# Fitting a nanobody to a DUF397 domain-containing protein

The site on this bacterial DUF397 domain-containing protein poses a problem of mixed chemistry. Nonpolar side chains lie among charged groups and a glycine-rich loop, so a binder must cover greasy surface without stranding polar atoms away from water.

Target sequence: MPLDWTRVMDRYDGGVRIPTVAGGKTLEITGVDDTGVHIRNSLWRDVLAREHLEKAAGLIESDRMSRHAGLFVEEYRALVADVRATSAAHVLKDLGYLE

Starting nanobody (VHH) sequence: EVKLVESGGGLVQPGGSLRLSCAASGSLSSLQLIGWYRQTPGKQRDLVADISSSGSTHYGDSVKGRFTISRDNTKNTVYLQMNSLKPEDTAVYYCYGLDEDFDEYWGQGTQVTVSS

Structure prediction before any mutation:
Amino acid sequence: MPLDWTRVMDRYDGGVRIPTVAGGKTLEITGVDDTGVHIRNSLWRDVLAREHLEKAAGLIESDRMSRHAGLFVEEYRALVADVRATSAAHVLKDLGYLE
Amino acid sequence: EVKLVESGGGLVQPGGSLRLSCAASGSLSSLQLIGWYRQTPGKQRDLVADISSSGSTHYGDSVKGRFTISRDNTKNTVYLQMNSLKPEDTAVYYCYGLDEDFDEYWGQGTQVTVSS
Repeated sequence: MPLDWTRVMDRYDGGVRIPTVAGGKTLEITGVDDTGVHIRNSLWRDVLAREHLEKAAGLIESDRMSRHAGLFVEEYRALVADVRATSAAHVLKDLGYLE
Repeated sequence: EVKLVESGGGLVQPGGSLRLSCAASGSLSSLQLIGWYRQTPGKQRDLVADISSSGSTHYGDSVKGRFTISRDNTKNTVYLQMNSLKPEDTAVYYCYGLDEDFDEYWGQGTQVTVSS
């Protein structure tokens, strides 16, 4: 399934805490808009760009990136973006793209 | 739980060199990545360099060719050799680790100041 940004905005509207990939901790999503998913961790804030999340989801759905979290950081850095790969993994797993 | 402790920061002139160390409390092999981020006041942290458990390295564009990350598993330590330093490299440098559960670990930071 292509990433449906309306669904992303509905899920993250108003902010939410989602489990990390392993489920032992949480990632704080502070909000979402047309440009991306806004995140915070213990020391800093960032934005996961909509275009990066859409690209990664598309690559996973077309089997050009693995659904296994263990390969995600390496593949995301090679194919999508150099930074924020860990937070992208948490979000894509929460959206059902990673196993 | 992994604890990371940085050392080696300081004041250096432009064009100079400095070596940072990051000592880990547990085995480095328990981390899929370990490396360095830096932060300037008022800005977000930027990736400087990291090294995987297999030895693969990755560098931020602004430091490529000037900085070298390496690891010594017998000392449970990762090093960042910083050459040809510029005023723009002035920042707090944080050791960073990512375990196989995608949990992040951060050091307390060490100040690097490049100033004439």

Every gain, loss and unchanged result described here is a computational estimate, and the structures too are computed rather than measured. Numbering runs sequentially along each chain instead of following an antibody scheme. Target residues are labelled as such, and all others belong to the binder. Each mutant is compared with its parent, the best design so far. The first parent is the starting nanobody, which has no reliably modelled position on the target.

## The three CDR loops

Leu33 to Glu in CDR1, with Asp50 to Pro in CDR2, has a neutral predicted effect. The pair adds a carboxylate to one loop and removes one from another. Neither parent nor mutant docks convincingly, so there are no contacts to interpret, and the parent stays.

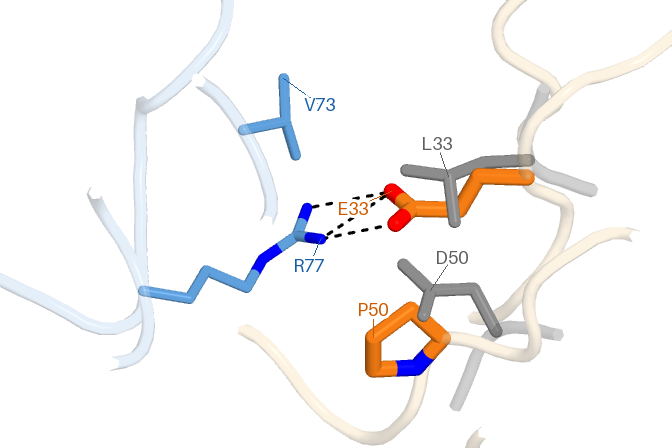
Leu33 to Glu and Asp50 to Pro, with old side chains in gray, new ones in orange, and target Val73 and Arg77 in blue. Throughout, dashed lines are the polar contacts of just the one model drawn; some don't hold up in repeat predictions, and the text doesn't count them.

For Gln32 to Phe in CDR1, the predicted effect is negative. An aromatic ring replaces a polar amide, but the placement remains uncertain and offers no explanation. Gln32 is retained.

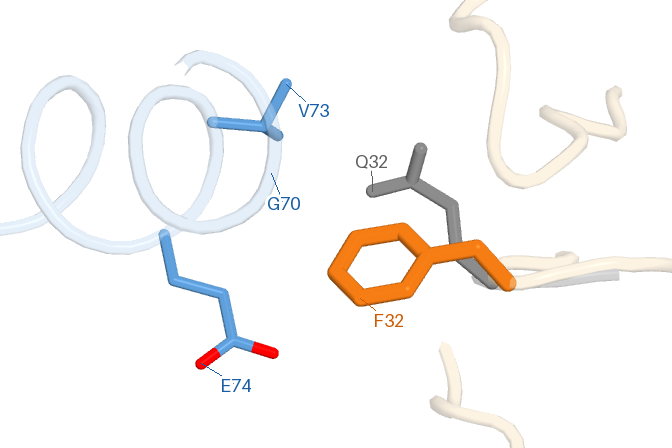
Gln32 to Phe, shown with target Gly70, Val73 and Glu74.

Tyr96 to Val and Phe102 to Leu, both in CDR3, leave the modelled interface about as good as before. Val96 finds no consistent partner, while Leu102 rests against target Val21, Ala69 and Val73. This locates a nonpolar patch within reach of CDR3, although the pair brings no net gain and is not kept.

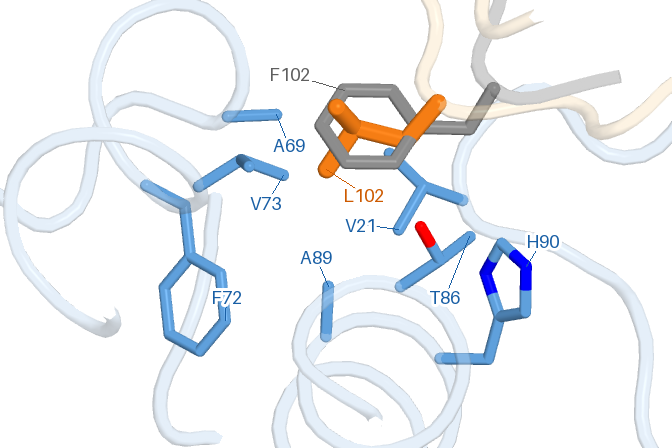
Phe102 to Leu among target residues including Val21, Ala69, Val73 and His90.

With Asp50 to Trp and His58 to Ala in CDR2, the modelled interface deteriorates. One side chain grows and the other shrinks, but neither has dependable contacts before or after, so the cause is unresolved. The starting design remains the parent.

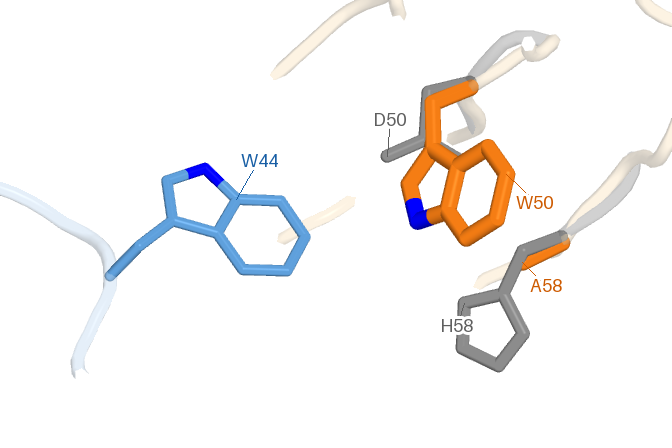
Asp50 to Trp and His58 to Ala with target Trp44, the old binder laid onto the new pose.

Phe102 to Met and Asp103 to Trp in CDR3 have a positive predicted effect. Where the parent had no settled position, Met102 now lies against target Val21, Ala69, Val73, Thr86 and Ala89, and its backbone hydrogen-bonds to target His90. Trp103 meets target Thr20, Lys25 and Thr26. A flexible nonpolar chain plausibly suits the patch, while an indole can cover the carbon-bearing parts of threonine and lysine. The two replacements share the credit, and both enter the new parent.

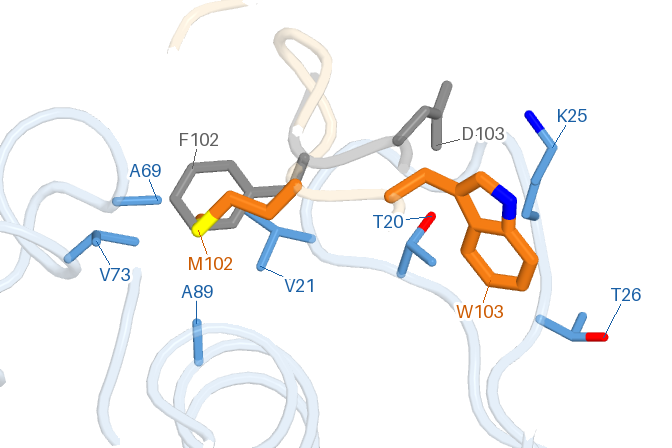
Phe102 to Met and Asp103 to Trp, with target residues including Thr20, Val21, Lys25 and Val73.

## Around target Val73 and Arg77

Leu33 to Asp with His58 to Asn has a strongly negative predicted effect. In the parent, Leu33 only grazes target Val73 and Arg77, and His58 brushes target Arg77 and Asp82. The mutant loses its defined placement and is set aside. Such light contacts hardly explain so large a loss, though shielding the new carboxylate from water may be costly.

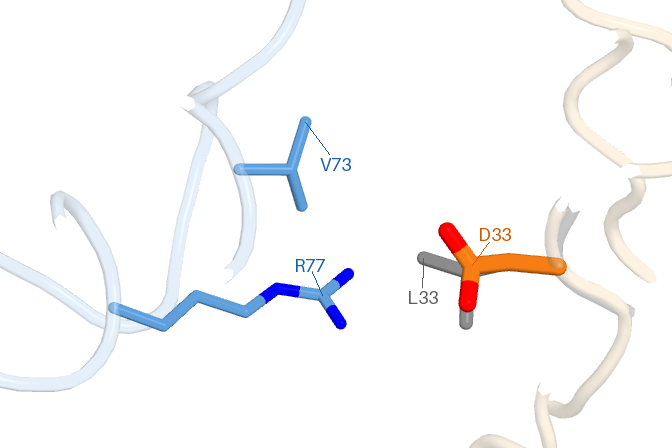
Leu33 to Asp with target Val73 and Arg77, the mutant laid onto the parent's pose.

On changing Leu98 to Tyr in CDR3, the modelled interface improves. Leucine touches target Thr86, whereas tyrosine reaches both target Thr86 and Val73. Elsewhere, hydrogen bonds from Gln44 to target Arg84 and from Tyr96 to target Arg77 disappear, as does the contact of Met102 with target Ala89. The ring's broader coverage of the helical surface apparently outweighs these losses, and Tyr98 is carried forward.

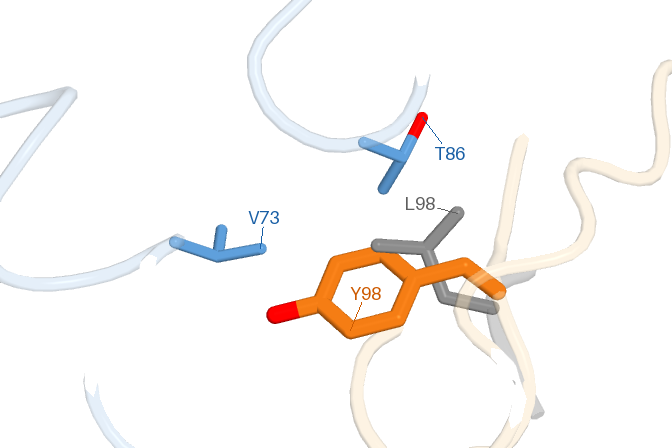
Leu98 to Tyr, shown with target Val73 and Thr86.

## The CDR3 tip and neighbouring loops

Asp50 to Trp and Trp103 to Asp make the modelled interface deteriorate sharply. The parent has a salt bridge from Asp50 to target Arg77, and Trp103 lies against target Thr20 and Lys25. The mutant cannot be placed reliably and is dropped. Lost indole packing, added bulk at position 50 or the missing charge pair could each contribute.

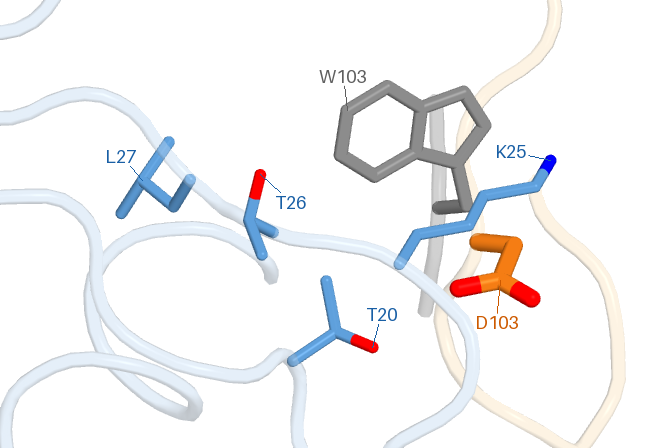
Trp103 to Asp with target Thr20, Lys25, Thr26 and Leu27.

The predicted effect of Met102 to Ser with Trp103 to Gln is strongly negative. The parent's methionine covers target Val21, Ala69, Val73 and Thr86, while its tryptophan covers target Thr20 and Lys25. No dependable docking survives, probably because smaller polar side chains cannot bury these surfaces as well. The parent stands.

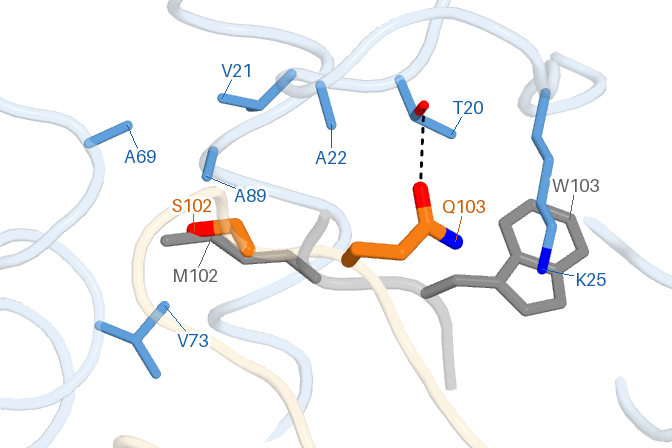
Met102 to Ser and Trp103 to Gln, with target residues including Thr20, Val21, Lys25 and Val73.

With Asp101 to His and Trp103 to Asp, the modelled interface deteriorates greatly. Asp101 hydrogen-bonds to target Thr20 and to the backbone of target Val21, Ala22 and Gly24, whereas histidine keeps only the packing against target Ala22. A small carboxylate is well suited to a loop's backbone NH groups, which an imidazole probably cannot satisfy together. Asp103 still touches target Lys25 and hydrogen-bonds to target Thr20. Met102 regains target Ala89, but Tyr37 loses its hydrogen bond to the backbone of target Asp82. Either replacement may be responsible, and neither is kept.

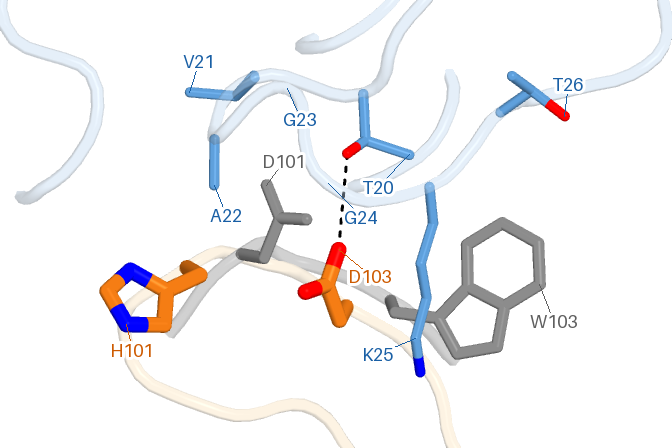
Asp101 to His and Trp103 to Asp, with the target stretch from Thr20 to Thr26.

Leu33 to Pro and Asp101 to Glu have a large negative predicted effect. The parent's faint contact from Leu33 to target Arg77 and its Asp101 hydrogen bonds give way to an uncertain placement. Glutamate keeps the charge but may be too long for the target loop, and proline may separately distort CDR1. Both are discarded.

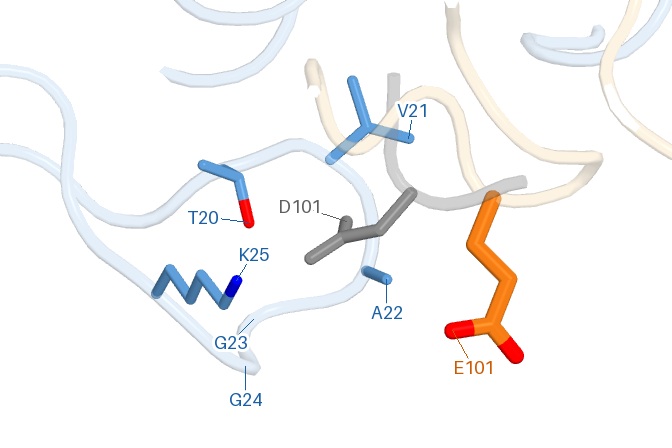
Asp101 to Glu, with the target stretch from Thr20 to Lys25.

## The target's helical face

Tyr96 to Lys with Met102 to Arg makes the modelled interface deteriorate severely. Tyr96 only skims target Arg77, but Met102 occupies the nonpolar patch with its backbone bonded to target His90. Arginine would put a charge in that patch, and lysine might repel target Arg77. The mutant has no trustworthy docking, and the parent is unchanged.

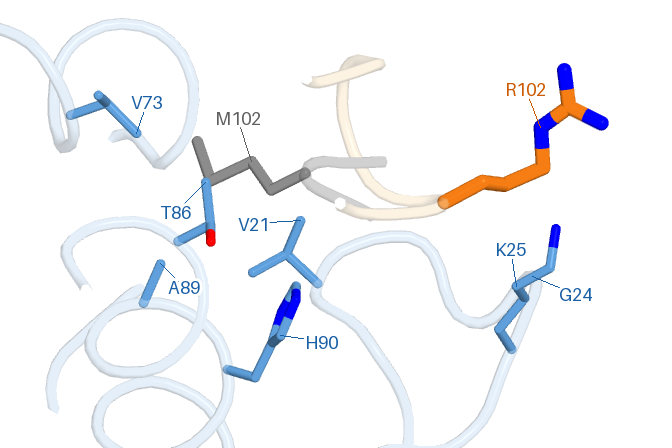
Met102 to Arg with target residues including Val21, Val73 and His90, the mutant laid onto the parent's pose.

For Leu33 to His and Tyr96 to Asp, the predicted effect is strongly negative. Both original residues make only glancing contact with target Arg77, so direct contacts do not explain why the placement becomes unreliable. They may help support the binder's own loops, and both are retained.

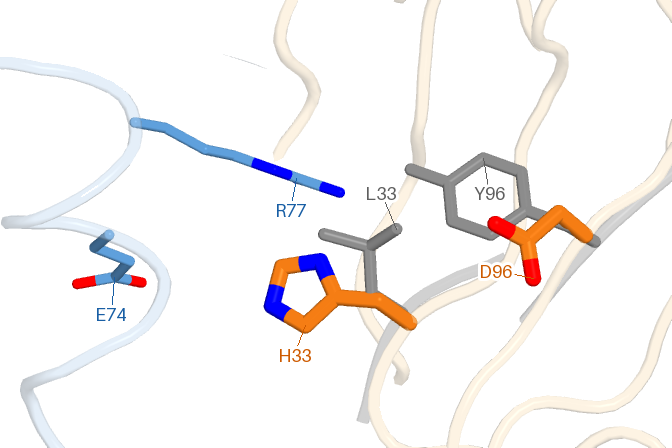
Leu33 to His and Tyr96 to Asp, with target Glu74 and Arg77.

Asp50 to Ile and Met102 to Leu improve the modelled interface. The salt bridge to target Arg77 gives way to isoleucine packing, and Tyr98 gains a hydrogen bond to that arginine. Leu102 keeps target Val21, Val73 and Thr86 and the backbone bond to target His90, though it misses target Ala69. Arginine offers a hydrocarbon stem as well as a charged tip, so packing plus a hydrogen bond may substitute for the charge pair. The separate contributions are unknown, and both replacements join the parent.

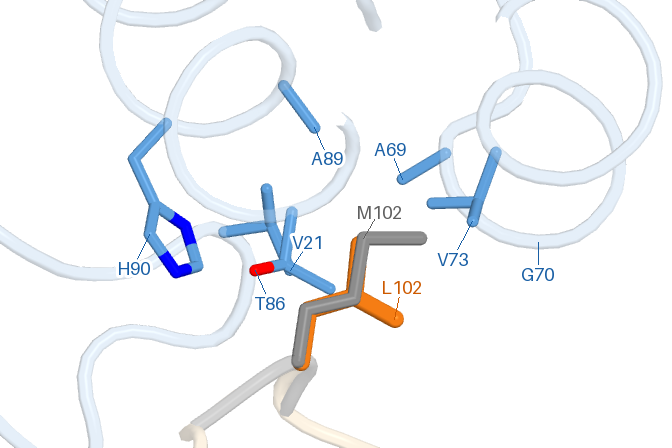
Met102 to Leu among target residues including Val21, Val73, Thr86 and His90.

## CDR3 near target Lys25 and Thr86

The predicted effect of Glu104 to Asp with Tyr105 to Arg is positive. Asp104 touches and hydrogen-bonds to target Thr86, just as glutamate does. Tyr105 lightly brushes target Lys25, while Arg105 has no persistent partner. Leu102 now also reaches target Ala69, suggesting a subtle reseating of CDR3, although the contacts do not clearly explain the gain. This mutant becomes the parent.

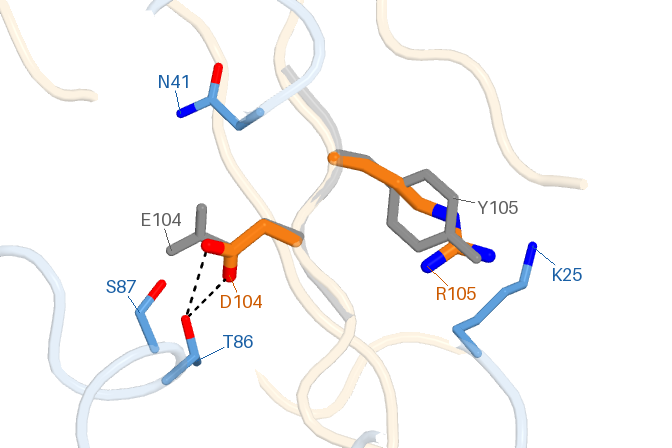
Glu104 to Asp and Tyr105 to Arg, with target Lys25, Asn41, Thr86 and Ser87.

With Asp101 to Gln and Asp104 to Gln, the modelled interface deteriorates steeply. In the parent, these carboxylates hydrogen-bond to the target's glycine-rich loop and to target Thr86, respectively. Longer, neutral amides probably fit those partners less well. The mutant lacks a reliable placement and is not adopted.

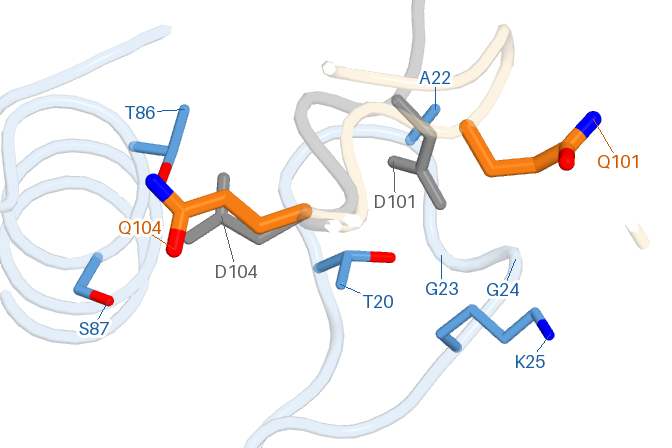
Asp101 to Gln and Asp104 to Gln with target residues including Thr20, Ala22, Gly24 and Thr86, the mutant laid onto the parent's pose.

## The whole interface

The best design carries Asp50 to Ile, Leu98 to Tyr, Phe102 to Leu, Asp103 to Trp, Glu104 to Asp and Tyr105 to Arg. Its interface is confidently modelled and improves greatly on the start.

Final sequence: EVKLVESGGGLVQPGGSLRLSCAASGSLSSLQLIGWYRQTPGKQRDLVAIISSSGSTHYGDSVKGRFTISRDNTKNTVYLQMNSLKPEDTAVYYCYGYDEDLWDRWGQGTQVTVSS

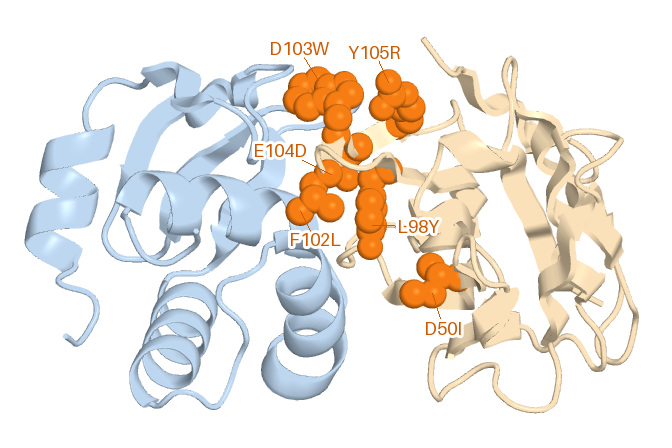
The final complex, with the target in pale blue, the binder in pale orange and side chains that differ from the start as orange spheres.

The predictions favor an interface centred on CDR3. Position 101 suits a short carboxylate facing the target's glycine-rich loop, 102 suits leucine or methionine on the nonpolar patch, and 103 suits tryptophan against target Thr20, Lys25 and Thr26. Asp104 engages target Thr86. Tyr98 spans target Val73 and Thr86 and, with Ile50, holds target Arg77. Only the gain from Tyr98 is isolated, so the other preferences are inferred from paired replacements.

The unchanged framework extends the modelled interface. Tyr94 and Trp106 cover target Leu43 and Trp44, Tyr37 and Leu47 meet target Asp82, and Gln44 hydrogen-bonds to target Arg84. Glu1 and Arg45 form salt bridges with target Lys25 and Asp46, respectively, although Arg45 also lies near the like charge of target Arg84.

The predictions disfavor mutants that lengthen or neutralize Asp101, put polar or charged side chains at 102, or give up Trp103. Once the binder has a defined position, they also favor leaving Leu33 and Tyr96 alone, however lightly these touch the target.